# Designing a minibinder for a Bacteroidales hypoxanthine phosphoribosyltransferase

A phenylalanine in one of the target's loops was the landmark of this site, with several side chains of the starting binder gathered around its ring. The target was hypoxanthine phosphoribosyltransferase, a purine salvage enzyme, from Bacteroidales, and the binder had 69 residues. All structures and binding effects here were computed rather than measured, so they may be mistaken.

Target sequence: MDKKVTVNGLTFVPFITEAQIAERVRELACKLRKDLEGKNPVFLCVLNGAFIFAADLFREIGINDAPINFIRYSSYQGTASTGNVKQLMGLTEPIEGKDIVIIEDIVDTGLTAKHMIEDLKAKNPASVTFVTLLHKPASTQTGFKPDYVAFSIDPKFIIGYGLDLDGKVRNLKDIYVVEDK

Starting binder: DRRMLREIERLLKEAKYPTTKRLFRLAIRNMKRYIRAVEVDGDDEAAYYHFRNATIFLADAEWRLRRGL

The predicted pose of the binder on its target:
């Protein structure tokens, strides 16, 4: 019997199970390990939503020499609507000449992701790879396509496995979707 | 920015189902918090996250509205 979760007046039902997530993370990790062979990866986890996905993926990839940083973005005043970001908080690793792997929780419009990649590319890395747990391709405003996607979904609101509503329910082991009522 | 808020408020009036209405209201709340972060607090990090949340709620609410939900 499927368990429902109610948060802030919205009801959610299980959508992607813990087992499905674990299997997909293993598949992505295998592919990333092969694609990063011989490179100098630096993993960048975009907080807060990606922290669980990044922890699972990073450990499954298993590149012992690869550092991981946990980063946050801020908006330039009055420019948030364009996806423009003015600073990259938490970045302590040198990225020039490195193979940057961004780990995000969700990409929908692609505005912020596009700008984030442009900002990083200006710092002369060897490459920039964008990995996301969730992609909503029907929501795109930029045509941006992440390099690795765990799950492509319709534009439905979701929680769990790091994704929140008002800071709550990030701890859920499954990914839940808002009920169709 | 205030134009966007006004447009979301207009779209809320078109919503028929409780879930769709709630998503629009969450978009409105985050849009208001974004405007406050920019205009009053000068808190660019809060502005970023409130706007991001507003756009997620709005896109999901509009998807439901276009499908008759």

Every replacement was in the binder, and each mutant was made from and compared with the baseline, meaning the best design so far.

## Phe157 and the target's acidic residues

The first mutant carried Phe57Leu in helix 3, where the phenylalanine had rested against the target's Phe157 and Leu165. It scored far above the starting design and became the baseline. Leucine touched only Phe157, while the binder's Tyr49 shifted to hydrogen bond with target Asp164 and the backbone of Gly167. The smaller hydrophobic side chain may have let the helix settle more comfortably.

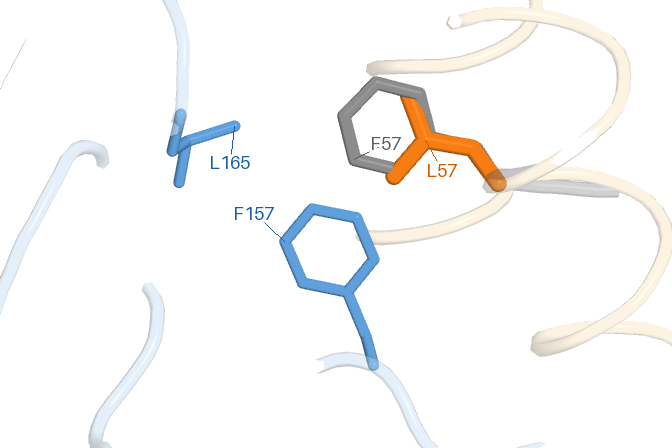
Phe57Leu beside target Phe157 and Leu165, with the old side chain in gray, the new one in orange and the target's residues in blue. The close-ups each come from a single predicted structure, whose polar contacts are dashed; a bond that most other predictions lack is treated as absent in the text.

Next came Leu26Met and Arg52His. In helix 2, Leu26 had contacted target Leu10 and Leu165. In helix 3, Arg52 had formed salt bridges to target Glu104 and Asp105 and a hydrogen bond to the Ile106 backbone. The pair was predicted to destabilize the complex severely and was dropped. Methionine kept both contacts, but histidine only grazed target Thr112. Short and mostly uncharged, it was the likelier culprit.

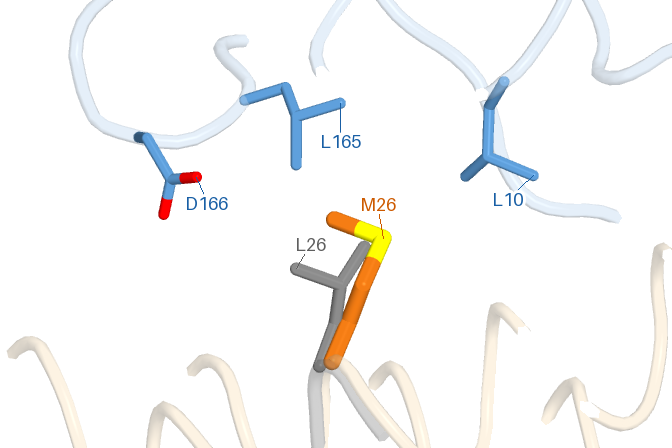
Leu26Met with target Leu10, Leu165 and Asp166.

Arg29Met and Arg52Lys changed that same arginine plus one in helix 2 that had paired with target Asp166. This mutant was expected to be a weaker binder and was set aside. Met29 found no steady partner, and Lys52 retained only the bridge to Glu104. Lysine cannot spread hydrogen bonds as widely as arginine, though either replacement could have caused the decline.

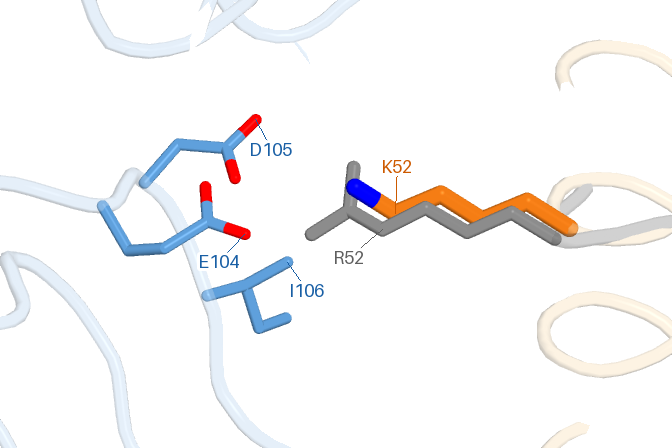
Arg52Lys with target Glu104, Asp105 and Ile106.

Arg29Lys then changed the partner of target Asp166 on its own. It scored level with the baseline, which stayed in place. Lysine preserved the salt bridge, suggesting that either positive side chain could do this job.

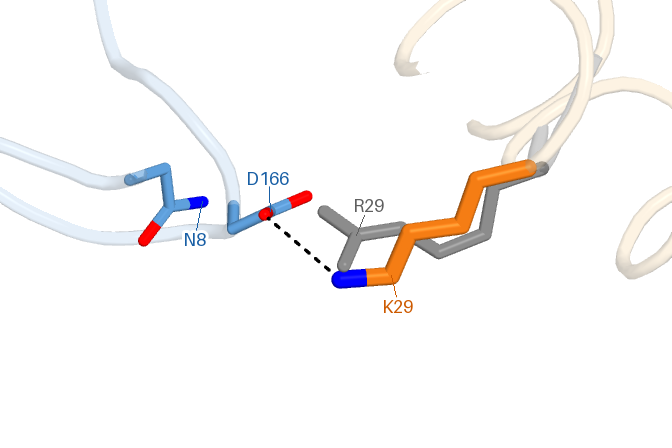
Arg29Lys with target Asn8 and Asp166.

Leu23Thr and Leu69Ala replaced a helix 2 leucine lying against target Phe157 and the binder's last residue, which had brushed target Asp180. Together they were predicted to impair binding and were not kept. Thr23 left Phe157 and scarcely reached target Leu10, while Ala69 made no lasting contact. Lost hydrophobic coverage at position 23 seemed the more plausible cause.

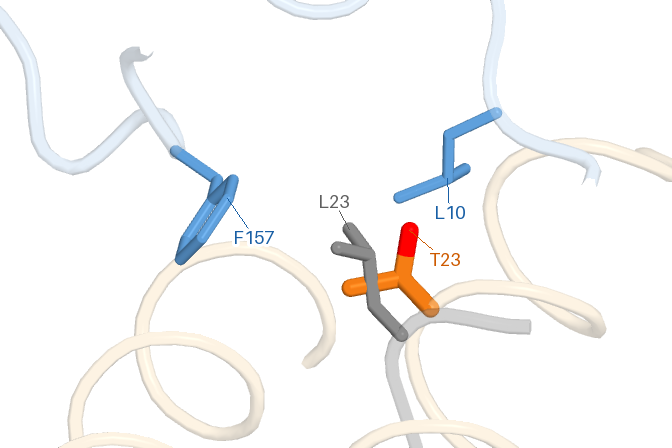
Leu23Thr with target Leu10 and Phe157.

## The Ser75 strand and the target's two ends

Asp44Pro and Ile56Gln both fell in helix 3. Asp44 had made a backbone-to-backbone hydrogen bond with target Ser75, and Ile56 had leaned on target Phe157. The mutant scored above the baseline and took its place. Proline kept the bond and nestled against target Ser74, Ser75 and Tyr76, while glutamine stayed on Phe157. The binder's Asp60 and Arg64 also gained hydrogen bonds to the target's backbone. A small shift in the fit may have helped, but neither replacement could be credited alone.

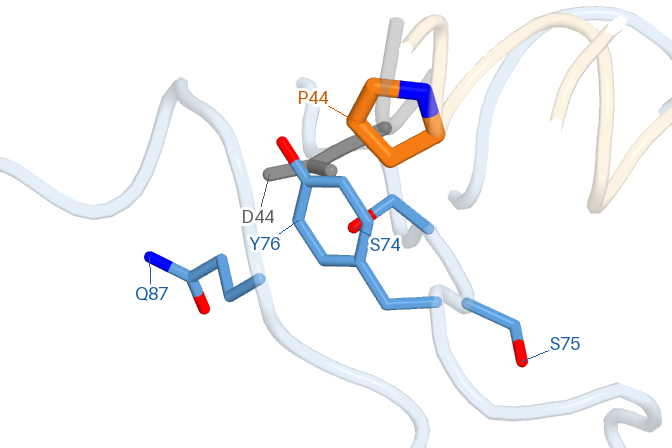
Asp44Pro with target Ser74, Ser75, Tyr76 and Gln87.

Gln56Pro and Arg64Lys followed. Gln56 had touched target Phe157, and Arg64, late in helix 3, had hydrogen bonded to the backbone of Val178, Glu179 and Asp180 in the target's C-terminal tail. The pair was expected to hurt badly and was discarded. Pro56 still met Phe157, but Lys64 traded those bonds for a salt bridge to Asp180. That trade may have been costly, as may the strain of a proline in mid-helix.

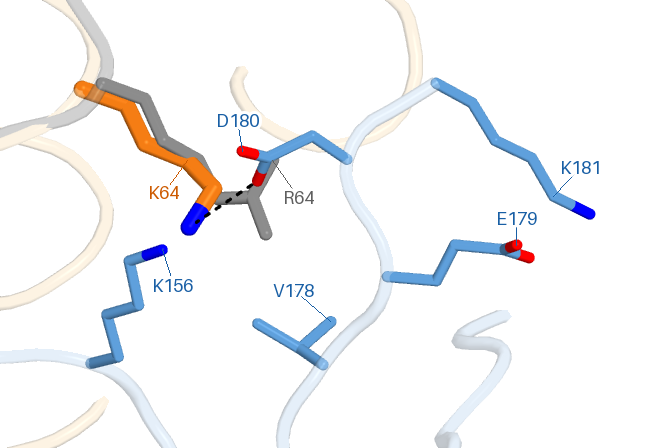
Arg64Lys with target Lys156 and the tail from Val178 to Lys181.

Thr19Gln and Arg22Gln lay early in helix 2. Thr19 had only skimmed the target's Leu10 and tail, while Arg22 had bonded to the backbone of target Asn8 and touched Leu10. The replacements were predicted to improve binding, and both entered the baseline. Gln19 hydrogen bonded to the target's Thr11 backbone and lay against Val178, Glu179 and Lys181. Gln22 kept the old contacts and added target Gly9. Neutral amides probably suited this exposed backbone, although their contributions were not separated.

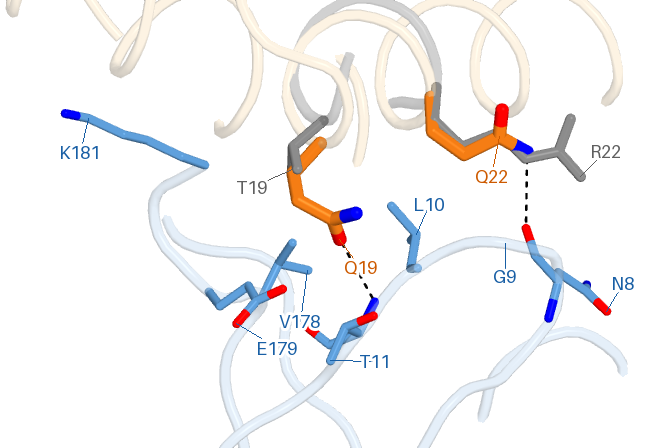
Thr19Gln and Arg22Gln with target Asn8 through Thr11, Val178, Glu179 and Lys181.

Gln19Ser and Tyr48Ser shortened that new glutamine and a helix 3 tyrosine that had covered target Tyr73, Ser74, Ser75 and Val85. Predicted binding hardly moved, so the baseline stood. Ser19 found backbone hydrogen bonds at target Glu179 and Lys181. Ser48 touched only Ser74, but the binder's Val38 and Ala47 picked up target Tyr76. The new contacts may have offset those lost.

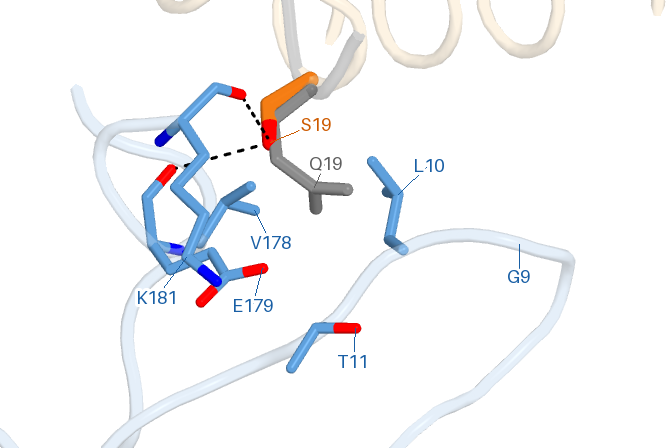
Gln19Ser with target Gly9 through Thr11, Val178, Glu179 and Lys181.

## The binder's aromatic residues and the target's tail

Tyr48Arg and Trp63Arg exchanged two helix 3 aromatics, the tyrosine on the target's Ser75 strand and a tryptophan spanning target Asp154, Pro155 and Lys156. This mutant scored far below the baseline and went no further. Arg48 touched target Thr112 but sat near the positive charge of target Lys86. Arg63 bonded to the Pro155 backbone without reproducing the tryptophan's packing. Repulsion and lost contact area could both have mattered.

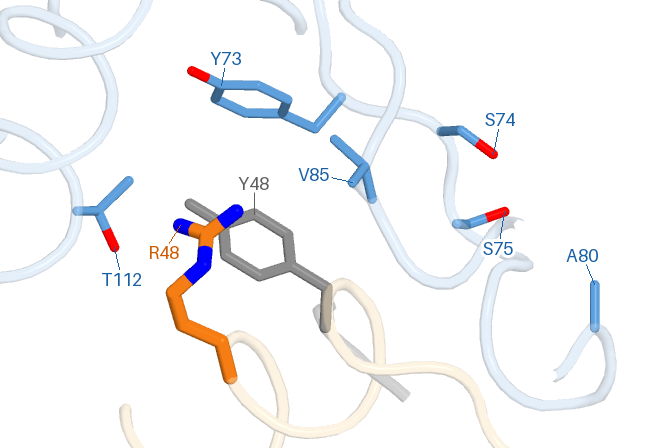
Tyr48Arg with target Tyr73, Ser74, Ser75, Ala80, Val85 and Thr112.

Pro18Ala and Tyr48Phe altered a helix 2 proline that had grazed target Lys181, along with the same tyrosine on the Ser75 strand. They were expected neither to help nor to hurt and were left out. Ala18 remained marginal, and Phe48 still lay on target Tyr73 and Ser74. The tyrosine's hydroxyl appeared dispensable.

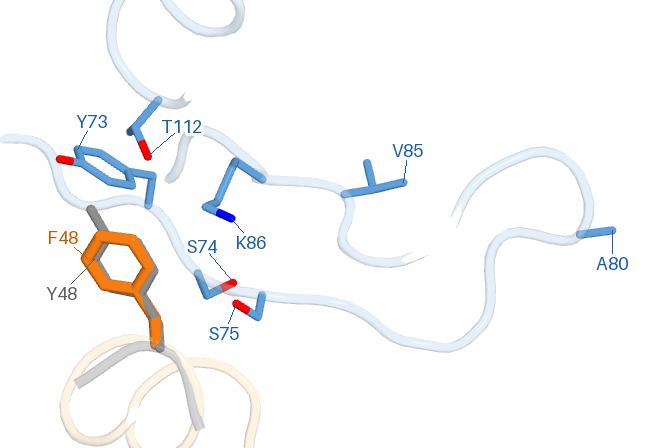
Tyr48Phe with target Tyr73, Ser74, Ser75, Val85 and Lys86.

Arg29Gln and Arg64Gln neutralized the arginines that had held target Asp166 and the tail backbone, respectively. A much weaker binder was predicted, and the baseline remained. Gln29 had no stable contact, and Gln64 only brushed target Val178 and Asp180. Glutamine probably lacked the charge and reach for these roles, though the loss could not be divided between them.

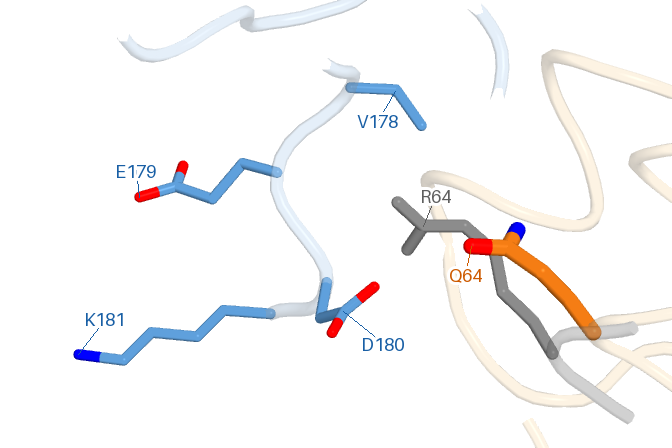
Arg64Gln with target Val178, Glu179, Asp180 and Lys181.

Tyr17His and Gln19Met changed a loop tyrosine resting on target Lys181 and the glutamine linking target Thr11 to the tail. The combination was predicted to impair binding sharply and was rejected. His17 kept Lys181 and added a bond to the target's Asp180 backbone. Met19 touched target Leu10 and Val178 but made no hydrogen bond, and the binder's Tyr49 lost target Asp164. Since serine had been tolerated, position 19 may have preferred a polar group, although histidine could have shared the blame.

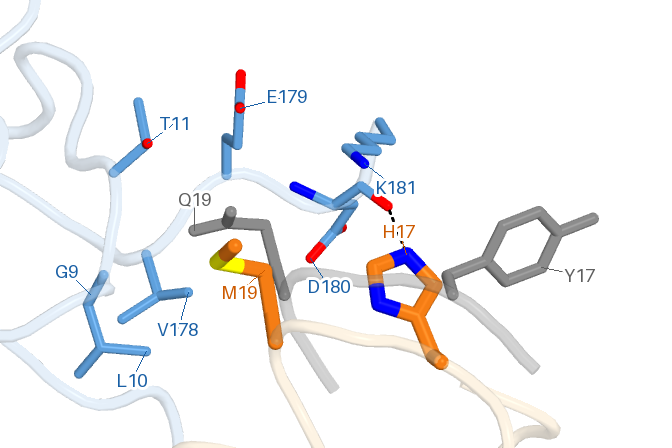
Gln19Met and Tyr17His with target Gly9 through Thr11 and Val178 through Lys181.

## The Phe157 loop and the edges of the site

Asp60Glu lengthened a helix 3 residue that had hydrogen bonded to the backbone of target Pro155 and Phe157 and fitted against Lys156 and Phe157. It was predicted to destabilize the complex, so aspartate stayed. Glutamate kept both bonds but stopped packing against Phe157, and the binder's Leu23 and Arg64 no longer lay against target Val178. The extra methylene seemingly disturbed a close fit.

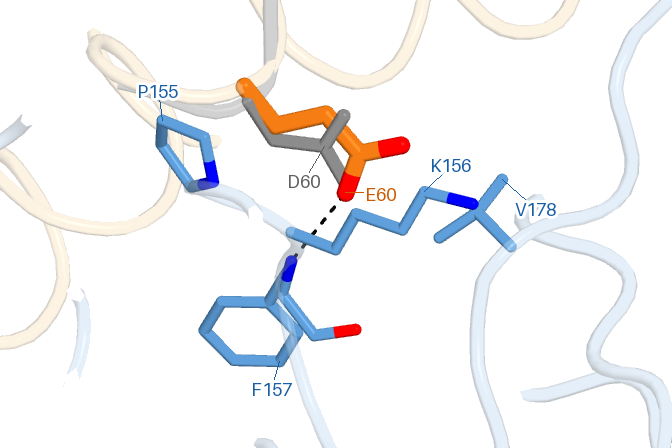
Asp60Glu with target Pro155, Lys156, Phe157 and Val178.

Pro44Ser replaced the proline that had touched target Ser74 and bonded to the Ser75 backbone. The mutant scored about even with the baseline and was not adopted. Serine kept the backbone bond and rested on Ser75, which suggested that the proline ring was not essential.

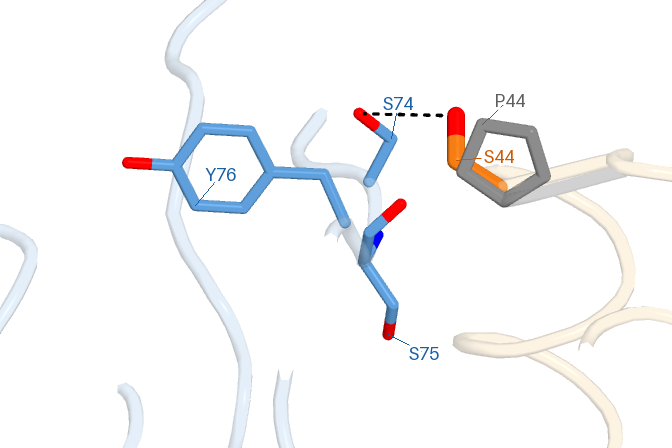
Pro44Ser with target Ser74, Ser75 and Tyr76.

Leu26Val and Glu45Asp trimmed a leucine on target Asn8 and Leu10 and a helix 3 glutamate that had paired with target Arg72 and touched Leu88. No real change in binding was predicted, and the baseline held. Val26 kept Leu10, while Asp45 lost steady contact altogether. The Arg72 salt bridge apparently contributed little.

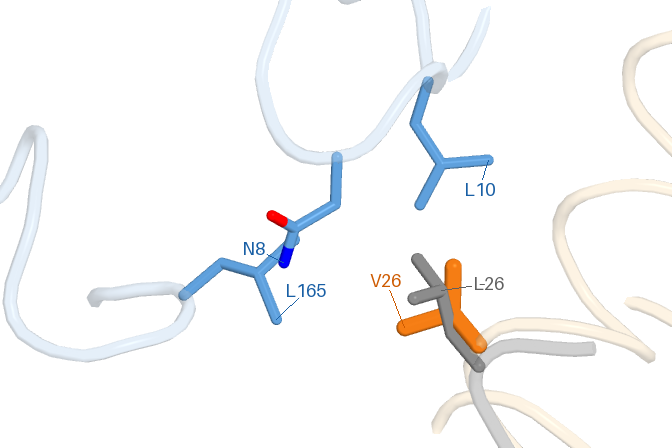
Leu26Val with target Asn8, Leu10 and Leu165.

Pro18Ala returned alongside Leu57Glu, at residues that had skimmed target Lys181 and contacted target Phe157, respectively. The mutant scored below the baseline and was dropped. Both contacts persisted, so they did not explain the result. Because Pro18Ala had been tolerated in another pairing, the likelier cost was a carboxylate placed against a hydrophobic ring.

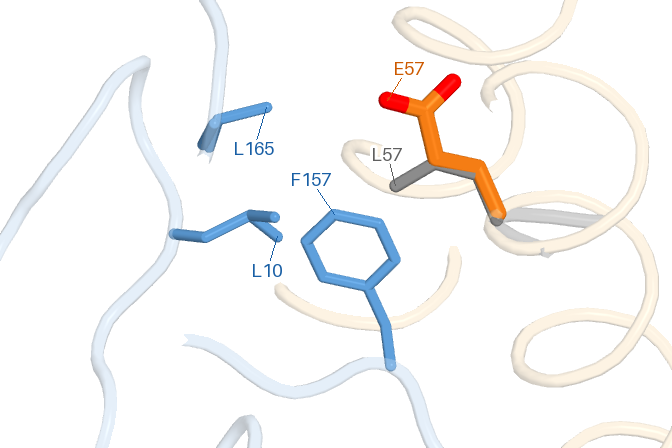
Leu57Glu with target Leu10, Phe157 and Leu165.

Arg29Lys and Asp60Glu were combined, changing the partners of target Asp166 and the Phe157 loop. They were expected to hurt and were not carried forward. Lys29 kept its salt bridge, whereas Glu60 lost its packing against Phe157 and the bond to target Pro155. Given how each had fared alone, Asp60Glu was probably responsible.

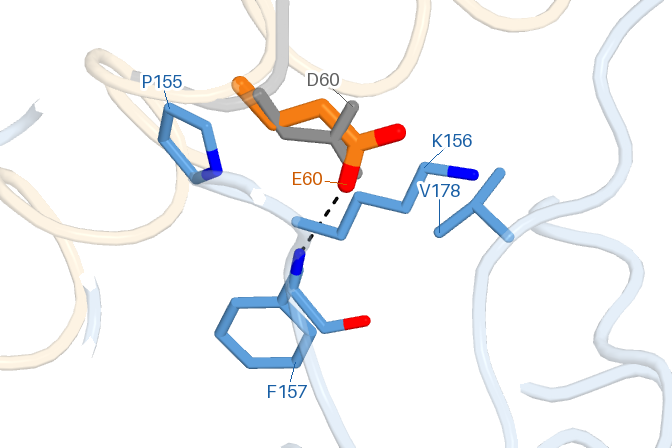
Asp60Glu with target Pro155, Lys156, Phe157 and Val178.

## What this target wants from a binder

The best design carried Thr19Gln, Arg22Gln, Asp44Pro, Ile56Gln and Phe57Leu. It scored far above the start, and its interface was modelled with confidence.

Final binder: DRRMLREIERLLKEAKYPQTKQLFRLAIRNMKRYIRAVEVDGDPEAAYYHFRNATQLLADAEWRLRRGL

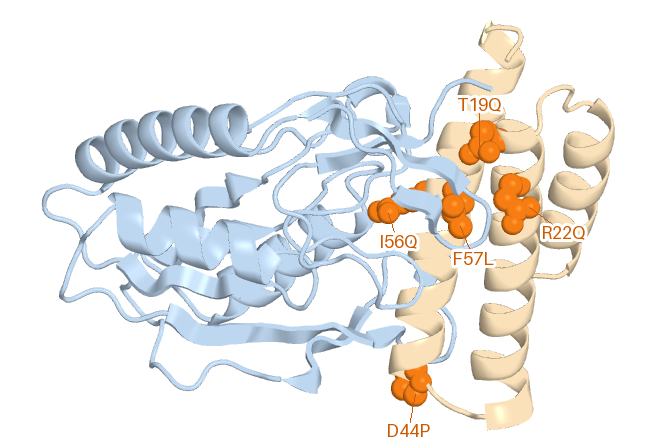
The final complex, with the target in pale blue, the binder in pale orange and side chains that differ from the start as orange spheres.

Around the target's Phe157 loop, the predictions favored leucine at binder position 57 over phenylalanine and probably glutamate, and aspartate over glutamate at 60. These were the best-isolated preferences, with Gln56 and Trp63 completing the patch.

Evidence from paired replacements favored arginine at binder position 52 for target Asp105 and Ile106, arginine at 64 for the tail backbone, and either arginine or lysine at 29 for Asp166. Near the target's two ends, it favored a hydrogen-bonding side chain at 19, glutamine at 22 and leucine at 23. Binder positions 18, 26, 44, 45 and 48 tolerated some variation.

The predictions argued against shortening or neutralizing Arg52 and Arg64, putting proline in the middle of helix 3, placing a positive charge beside target Lys86, or pressing a carboxylate from position 57 against Phe157.